A tyrosine in one of the target's loops is the most distinctive residue of this site, an aromatic ring beside a stretch rich in acidic side chains. The target is L-threonylcarbamoyladenylate synthase from Euryarchaeota, possibly just one domain of it, and the binder is a nanobody. All structures and outcomes here are computational predictions, and none comes from an assay.

Target sequence: MKISVSITEAVDLLKHGDVVVYPTETVYGLGCDIYSKNAVKKIYEIKKRPSDKPLSIAVADFDTIEDLAFIPNRDILRILLSRPITVVLKKKRSVPDYITGNSNKIGIRLPQHPIAYDLIKNFGSPITSTSANISGGAPPKSIDQVMLDIPFIDGGVVSGIPSTVVDLIDKKIIRSGIDDDFVMNILKDFMRKI

Starting nanobody: QVQLQESGGGLVQAGGSLRLSCAASGRTDDIFFSGWFRQAPGKEREFVAAIWVLSRVANYADSVKGRFTISRDNAKNTVYLQMNSLKPEDTAVYYCAARSTSPDDDNEWYWGQGTQVTVSS

Predicted structure:
């Protein structure tokens, strides 16, 4: 049975190694403390996701990204993350290997939705950034579309259009989404300033 | 593998200030996150403040925002908690904590022994 929770209740769930559903400006996400190995294991079980498929993470504070990943160009990263774009960077050891499926890369999102921002900010640490559906299913844009029996913060209807995923190491778009032309222009500028 | 030692606790009047210090030794290179927790008699340990090692971004419990400041001297592997405008409700044992990427203790919390802070009316 799905239970609606406040942001304060959701922060408490995260601190105890539990999982919550939260809104973003794109789709509803499934979040847990990235430093709780058991909670991350619950994410993989809930989603029926192969353990070798990496998860992305969400942060509320741009400045904390340097603790988590190597940043090849801070200005470009800030521009990209001002939009609903997931940016792939080379991870630091502060990102646990069980998040990235043994890859040395990590996808990072800075959610623009005020509820997601407040949740992560009040929790004070990164959370997982993955859609709140079983793997292969449609990412939900409303609580009615979340088929998971997980506590949720109701943020109403969100866009339902997934983020663009860009690899800033290899300077290419990995997954098309909104703002592809914007991303292509940014990548052209980055490559031109070599 | 990481040892934490708190200092700076003591008895202080309400409205006063104290500065706690926590020195880390051992495998300190992999520490990425440091913080302070506290435990009053008969209560569970609660979060007070934390700081990221590289960015110096800090987070605070609502009960201490505006009164407490966490900081870190990365060269000395020492984290500080400046506690101002102390209240009797702040009376607790204060524990230093750190997270490390050490292969043996992958992302676990390390804890100090604790230092007593007593705020009298």
């Amino acid at each position: 049975m799905k239970i609606s929770v406040s942001i304060t209740e959701a922060v408490d769930l995260l601190k105890h190694g539990d999982v919550v559903v939260y809104p973003t400006e794109t789709v509803y996400g499934l979040g847990c403390d990235i430093y709780s190995k058991n909670a991350v294991k619950k994410i993989y079980e809930i989603k029926k996701r192969p353990s070798d498929k990496p998860l992305s993470i969400a942060v509320a504070d741009f400045d904390t990204i340097e603790d988590l990943a190597f940043i090849p160009n801070r200005d470009i990263l800030r521009i990209l993350l001002s939009r609903p774009i997931t940016v792939v960077l080379k991870k630091k050891r502060s990102v646990p290997d069980y998040i990235t499926g043994n890859s040395n890369k990590i996808g990072i999102r800075l959610p623009q939705h005020p509820i997601a921002y407040d949740l992560i900010k009040n929790f004070g640490s990164p959370i997982t950034s993955t859609s709140a559906n079983i793997s292969g299913g449609a990412p939900p844009k409303s609580i009615d579309q979340v088929m998971l029996d997980i506590p949720f913060i109701d943020g109403g209807v969100v866009s339902g259009i997934p983020s663009t995923v860009v690899d800033l190491i290899d300077k290419k778009i990995i997954r098309s989404g909104i703002d592809d032309d914007f991303v292509m222009n940014i990548l052209k500028d980055f490559m031109r300033k070599i | 593998q990481v040892q934490l030692q708190e200092s700076g606790g003591g008895l202080v009047q309400a409205g006063g200030s104290l500065r706690l210090s926590c020195a880390a030794s051992g495998r300190t290179d992999d520490i990425f996150f440091s913080g302070w927790f506290r435990q009053a008699p008969g209560k569970e340990r609660e979060f007070v403040a934390a700081i990221w090692v590289l960015s110096r971004v800090a987070n605070y419990a609502d009960s201490v925002k505006g009164r407490f400041t966490i900081s870190r001297d990365n060269a000395k592997n020492t984290v500080y908690l400046q506690m101002n405008s102390l209240k009797p409700e702040d009376t607790a044992v204060y524990y230093c904590a750190a997270r490390s990427t050490s292969p043996d203790d992958d992302n676990e919390w390390y804890w100090g022994q604790g230092t007593q802070v007593t705020v009298s009316s």

Numbering runs sequentially along each chain rather than by an antibody scheme. The tyrosine is the target's Y35, and the acidic stretch holds D61, D63, E66 and D67. The nanobody's CDR2 lies along that stretch, while CDR1 and CDR3 meet Y35 and the target loop carrying R93 and S94. Each round makes replacements in the running best, which at first is the starting nanobody. Replaced residues always belong to the binder, and the partners they touch belong to the target.

Round 1 tries L54F in CDR2, where the leucine rests against E66 and D67 and hydrogen bonds to D67 through its backbone. Predicted binding is greatly reduced. The variant has no reliable pose, so there are no new contacts to explain the loss. A branched aliphatic side chain may simply suit this spot better than a flat ring.

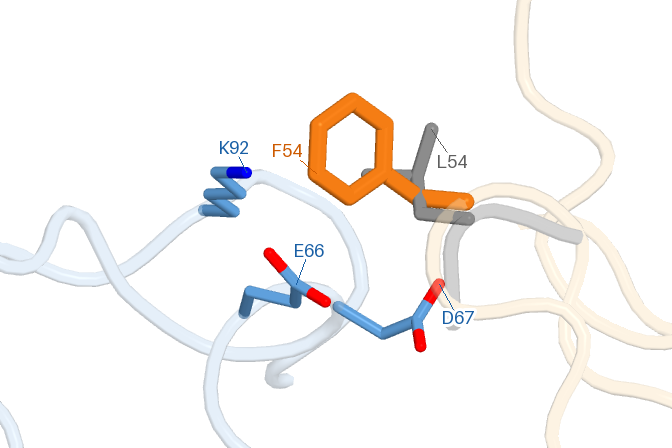
L54F is shown with E66, D67 and K92, with the old side chain in gray, the new one in orange and target residues in blue. These views use one predicted model apiece and draw its polar contacts as dashes; the text follows the consensus of the predictions, so the two can differ.

Round 2 combines D30S, L54Y, S55L and D106W. D30 forms a salt bridge with R93, L54 lies on E66 and D67, and D106 has no steady partner. S55 sits against D63 and E66, hydrogen bonding to D67 through its side chain and to E66 and D67 through its backbone. The set is predicted to be very harmful, and no clear pose emerges. Losing either the charge or the serine hydroxyl could be responsible.

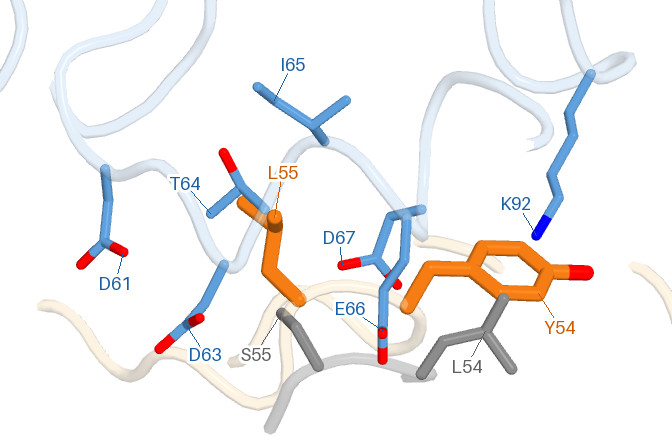
S55L and L54Y are laid onto the earlier pose near D63, E66 and D67.

Round 3 brings D30N, L54G, S55R and V57T, changing the partner of R93 and the CDR2 residues along the acidic stretch, where V57 touches D61, D63 and T64. Predicted binding is sharply reduced. With the pose uncertain, no single cause stands out, but adding a positive charge opposite the acids is evidently not enough to offset the other changes.

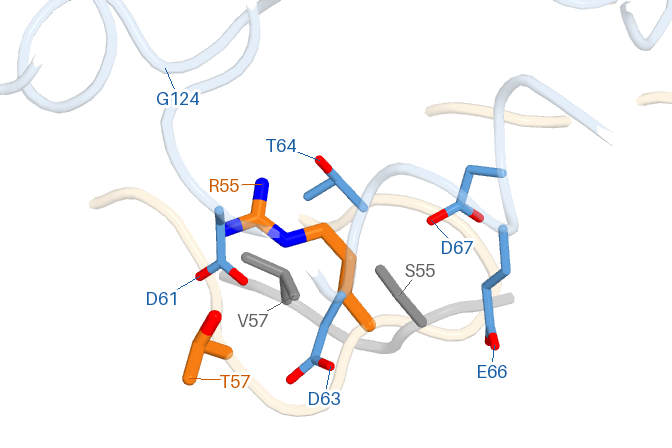
S55R and V57T are laid onto the earlier pose near D61, D63, T64 and D67.

Round 4 tests S55N alone, exchanging the serine that bonds to D67 for another polar residue. The replacement is predicted to be severely damaging, leaving no dependable pose. Asparagine can also donate hydrogen bonds, so the position probably needs the short reach and geometry of serine as well as its polarity.

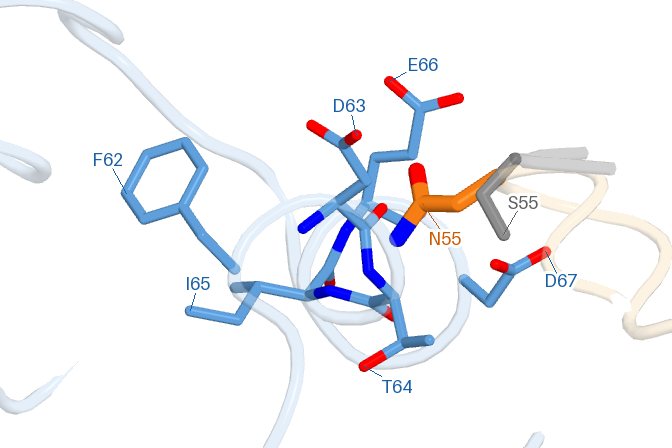
S55N is laid onto the earlier pose near D63, E66 and D67.

Round 5 makes F32L, L54F, S102Y and P103F. F32 in CDR1 lies against Y35 and S94, L54 meets E66 and D67, and S102 and P103 in CDR3 only graze R93. Together the replacements are predicted to be very harmful, and the binder finds no settled placement. L54F does as much alone, so we learn little about its companions.

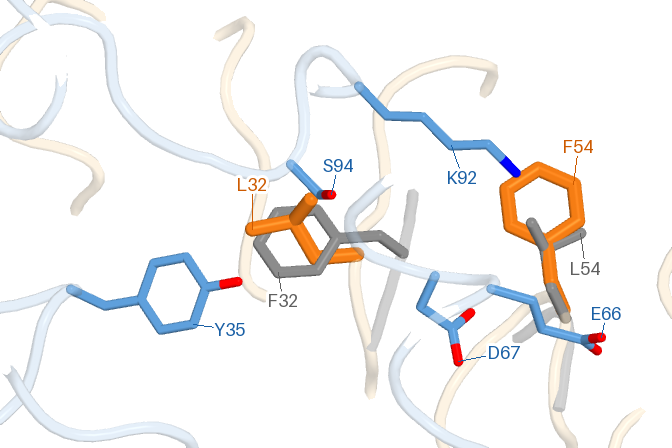
L54F and F32L are shown with Y35, E66, D67 and S94.

In round 6, F32W enlarges the ring that meets Y35 and S94. Predicted binding is reduced, though less drastically than in the preceding rounds. The tryptophan keeps both partners, but the backbone hydrogen bond from the binder's T101 to R93 disappears. The larger ring may nudge CDR3 while gaining no new partner, although the lost bond need not be the cause.

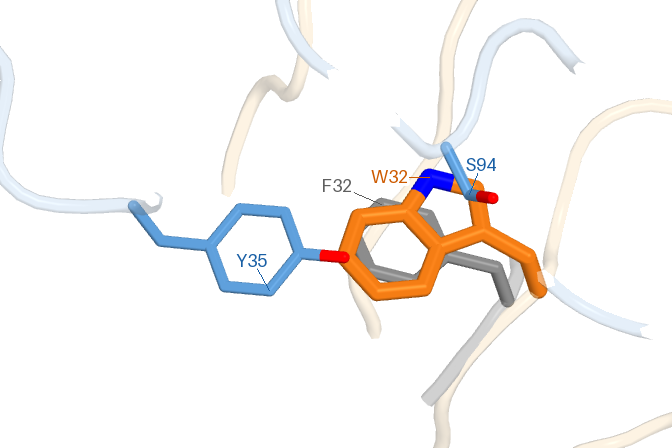
F32W is shown with Y35 and S94.

Round 7 tries P103D at a CDR3 proline that just brushes R93. The replacement is predicted to be helpful, and this design becomes the running best. The aspartate has no steady target contact, so contacts do not explain the gain. Removing proline's backbone restraint may let the loop settle more comfortably.

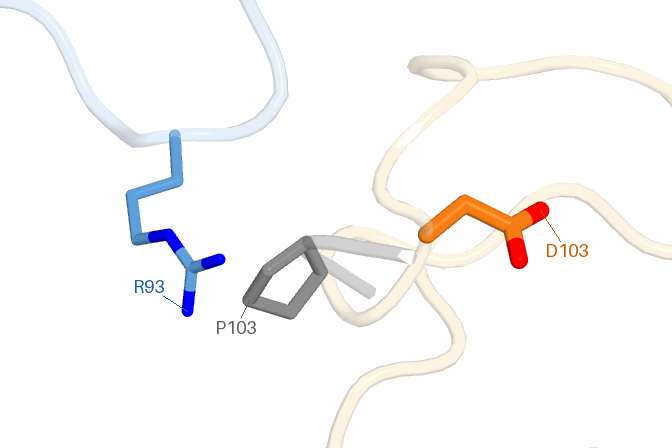
P103D is shown with R93.

Round 8, with D103 now in place, adds F33Y, S55R, R99Y and T101I. F33 grazes G124, S55 bonds to D67, R99 leans on Y35, and T101 meets R93 with both packing and a backbone hydrogen bond. Predicted binding is greatly reduced, and no trustworthy pose remains. Arginine may be too long for the serine's place, though the CDR3 changes could also contribute.

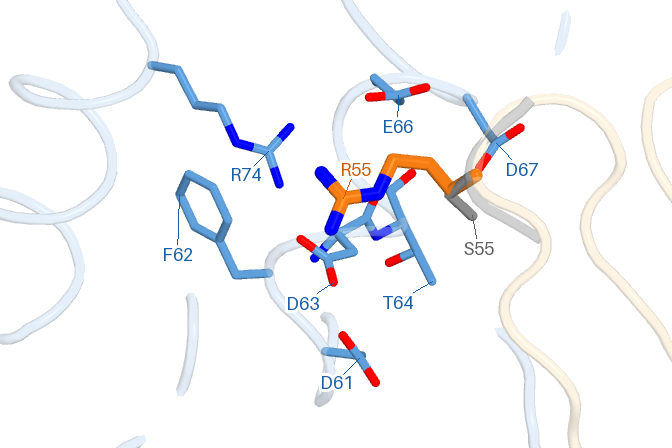
S55R is laid onto the earlier pose near D63, E66 and D67.

Round 9 combines F32L, L54M, V57I and S102I. The old residues touch, in turn, Y35 and S94, E66 and D67, the patch from D61 to T64, and faintly R93. The combination is predicted to be highly damaging, with no well-defined pose. Most of these swaps preserve hydrophobic character, which suggests that shape matters too.

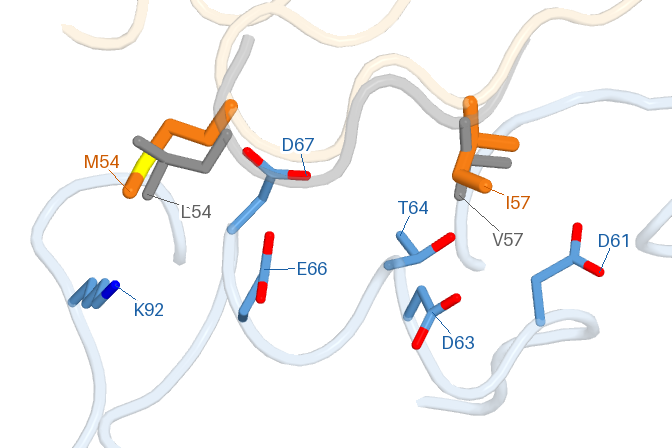
V57I and L54M are shown with D61, D63, T64, E66 and D67.

Round 10 introduces L54Y, S55L, R99T and N107L. L54 and S55 both bond to D67, while R99 and N107 in CDR3 both rest on Y35. Predicted binding is much reduced, and the model cannot place the binder reliably. Both regions change at once, so the cause is open, but leucine cannot reproduce the serine's side-chain hydrogen bond.

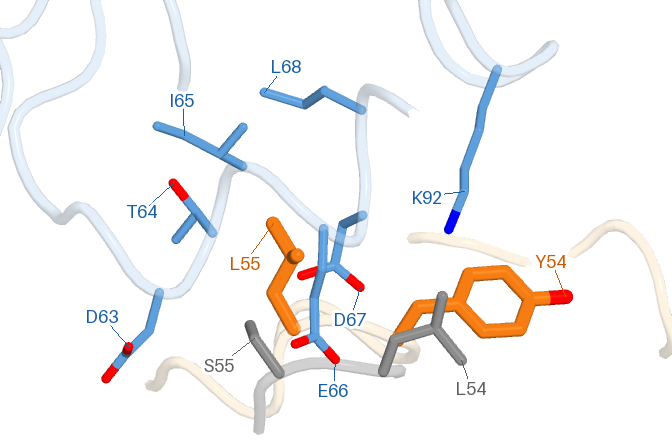
S55L and L54Y are laid onto the earlier pose near D63, E66 and D67.

Round 11 makes F32I, S55L, S102T and N107D. F32 and N107 flank Y35, S55 bonds to D67, and S102 lightly touches R93. The set is predicted to be very harmful and yields no convincing pose. A nonpolar side chain among the carboxylates near position 55 is again a suspect, as is the loss of the ring beside Y35.

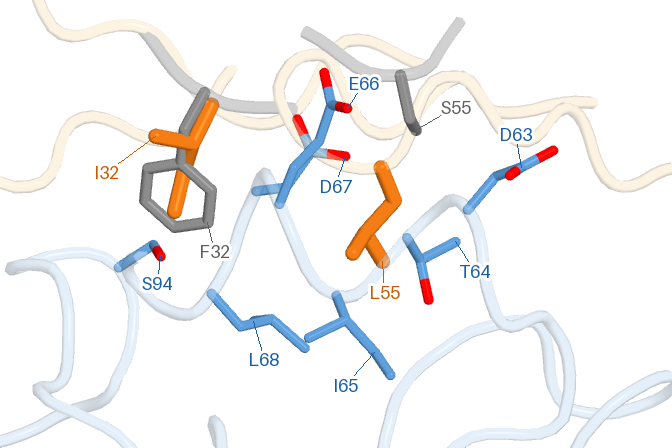
S55L and F32I are laid onto the earlier pose near D63, D67 and S94.

Round 12 rewrites a run of CDR2 with W52M, V53R, L54Y and S55G. W52 spans Y35, T64, D67, L68 and P126, V53 skims D67, and L54 and S55 hydrogen bond to it. Predicted binding is severely reduced, and the pose is unresolved. The variant gives up both a broad ring and a hydroxyl, either of which might matter.

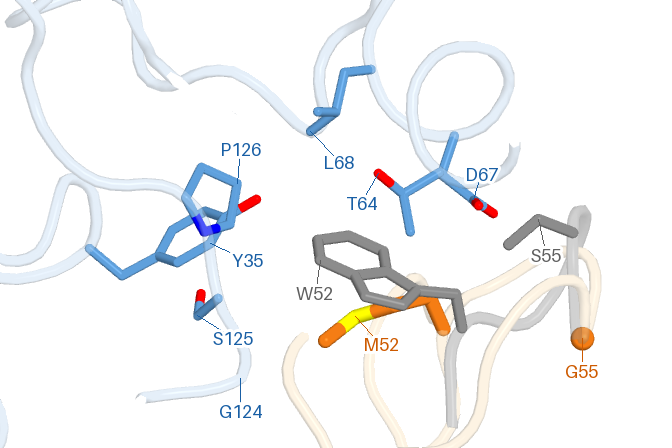
W52M and S55G are laid onto the earlier pose near Y35, D67, L68 and P126.

Round 13 tests S55Y alone, at the serine set against D63, E66 and D67. It is predicted to be highly damaging, with no credible pose. Tyrosine retains a hydroxyl but carries it at the far end of a ring. Taken with S55N, this suggests that the hydrogen-bonding group must sit close to the backbone.

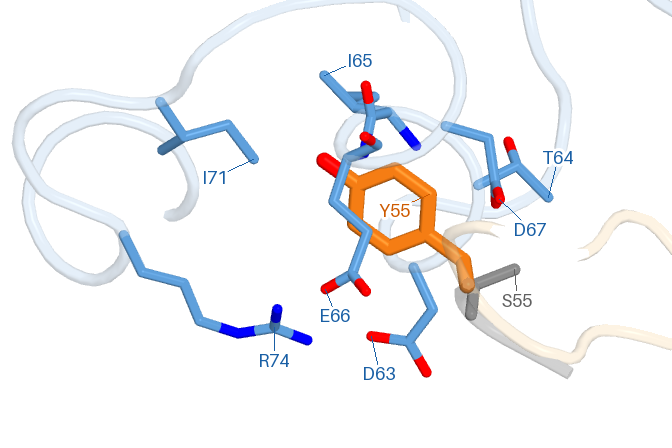
S55Y is laid onto the earlier pose near D63, E66 and D67.

Round 14 tries F32D, N59K, T101V and D106E. F32 lies on Y35 and S94, N59 on G124 and T101 on R93, while D106 now grazes Y98. Predicted binding is greatly reduced, and no firm placement is found. Putting a charge where a ring met Y35 is one plausible cause, but the round does not isolate it.

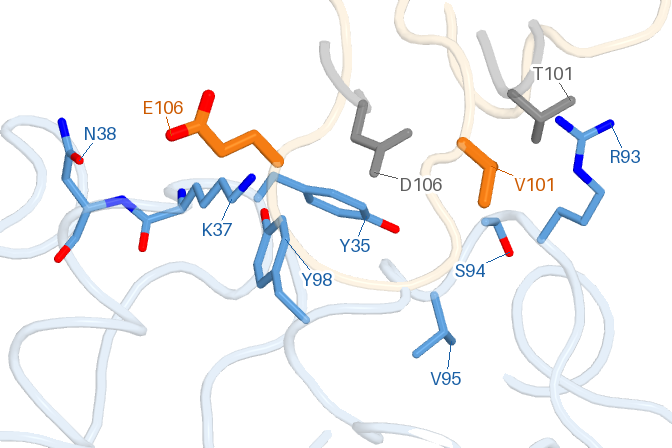
T101V and D106E are laid onto the earlier pose near R93, S94 and Y98.

Round 15 combines F33Q, S100L, D105N and D106S. F33 and D106 make glancing contact with G124 and Y98 respectively, and S100 and D105 have no steady partner. The set is predicted to be advantageous, and it joins D103 in the running best. N105 now rests on P96 and D97 and hydrogen bonds to both the backbone and the side chain of D97. The other new residues make no lasting contact, and T101 loses its backbone bond to R93, so that bond appears dispensable. A neutral amide can plausibly approach D97 where an aspartate would be repelled, though the credit belongs to the set as a whole.

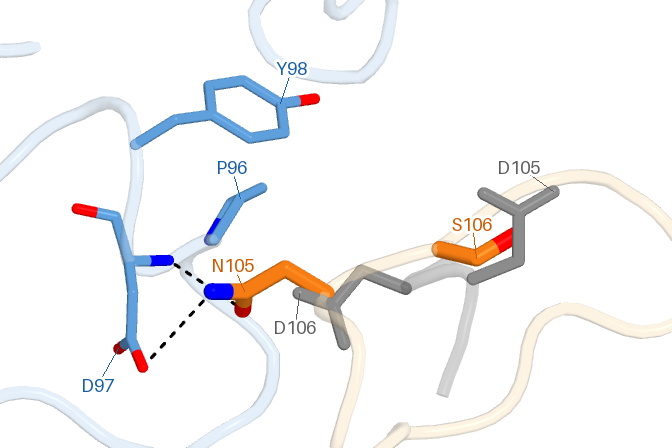
D105N and D106S are shown with P96, D97 and Y98, with the old binder laid onto the new pose.

Round 16 makes W52R in this updated design, where the tryptophan covers Y35, D67, L68 and P126. The replacement is predicted to be very harmful, and the pose becomes uncertain. Arginine could in principle pair with D67, but it probably cannot replace a broad ring over the otherwise largely nonpolar patch.

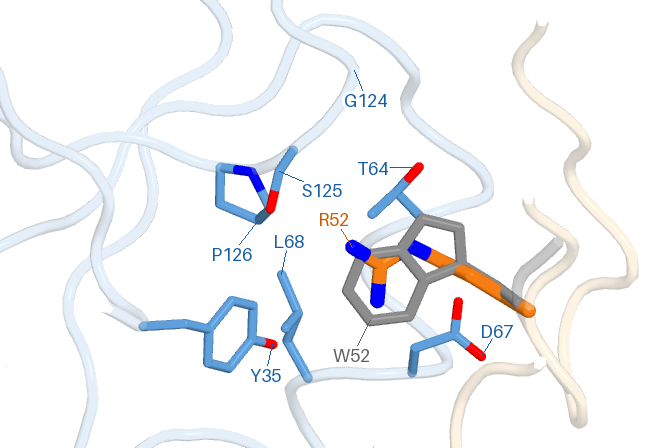
W52R is shown with Y35, D67, L68 and P126.

Round 17 brings L54W, V57I, N59G and N107L. L54 meets E66 and D67, V57 touches D61, D63 and T64, N59 touches G124, and N107 touches Y35. Predicted binding is greatly reduced. W54 keeps the leucine's contacts, so a large ring can be accommodated there, and L107 reaches P96 as well as Y35. However, I57 retains only D63, G59 has no steady partner, S55 leaves E66, and N105 loses its bond to the D97 side chain. These scattered losses probably outweigh the added contact.

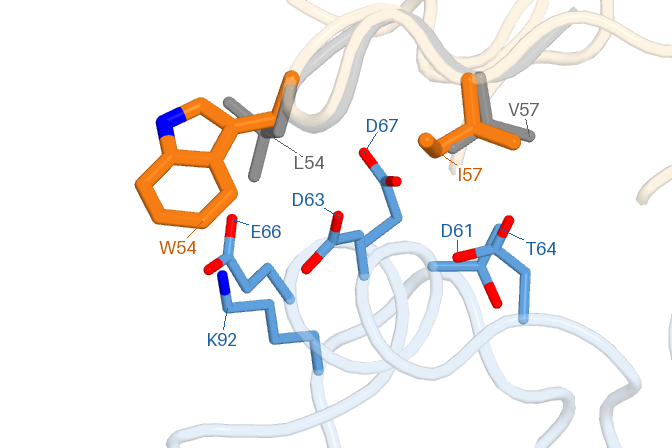
L54W and V57I are shown with D61, D63, T64, E66 and D67.

Round 18 makes L54F, S55T, R99T and N107R, again altering the pair bonded to D67 and the pair resting on Y35. The combination is predicted to be severely damaging, with no reliable pose. Since L54F is costly alone, we cannot tell whether threonine could stand in for serine.

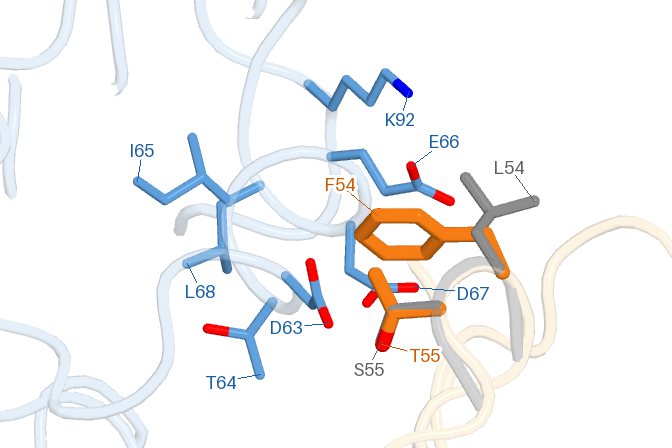
L54F and S55T are laid onto the earlier pose near D63, E66 and D67.

The best design overall comes from round 15 and carries F33Q, S100L, P103D, D105N and D106S. Its predicted binding is greatly improved over the start, and its interface is modelled with confidence.

Final nanobody: QVQLQESGGGLVQAGGSLRLSCAASGRTDDIFQSGWFRQAPGKEREFVAAIWVLSRVANYADSVKGRFTISRDNAKNTVYLQMNSLKPEDTAVYYCAARLTSDDNSNEWYWGQGTQVTVSS

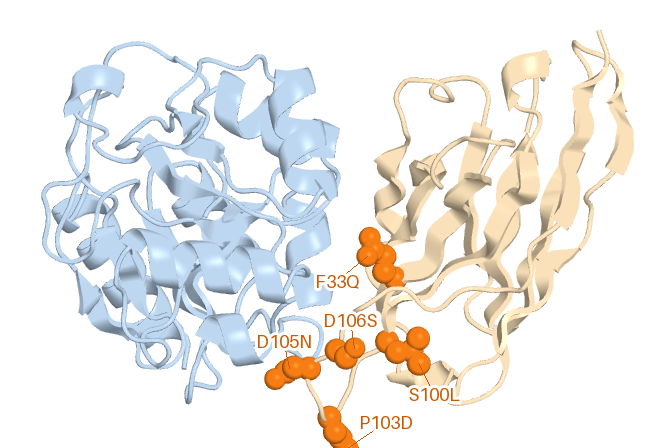
The whole final complex is shown with the target in pale blue, the binder in pale orange and the changed side chains as orange spheres.

For this target, the predictions favor an intact CDR2: the broad ring of W52 over the target's Y35, L68 and P126, the branched L54 against E66 and D67, and the small hydroxyl of S55 bonded to D67. Single replacements support each of these. They also favor phenylalanine over tryptophan at binder position 32, beside Y35. The binder's V57, N59, R99, T101 and N107 complete the interface and are reasonable to keep, although they change only in combinations.

The predicted gains come from positions that begin with little or no contact: aspartate at 103, and a set that includes a neutral hydrogen-bond donor at 105 facing the target's D97. The predictions argue against enlarging S55, putting phenylalanine at 54, or trading the ring at 52 for a positive charge simply because the target nearby is acidic.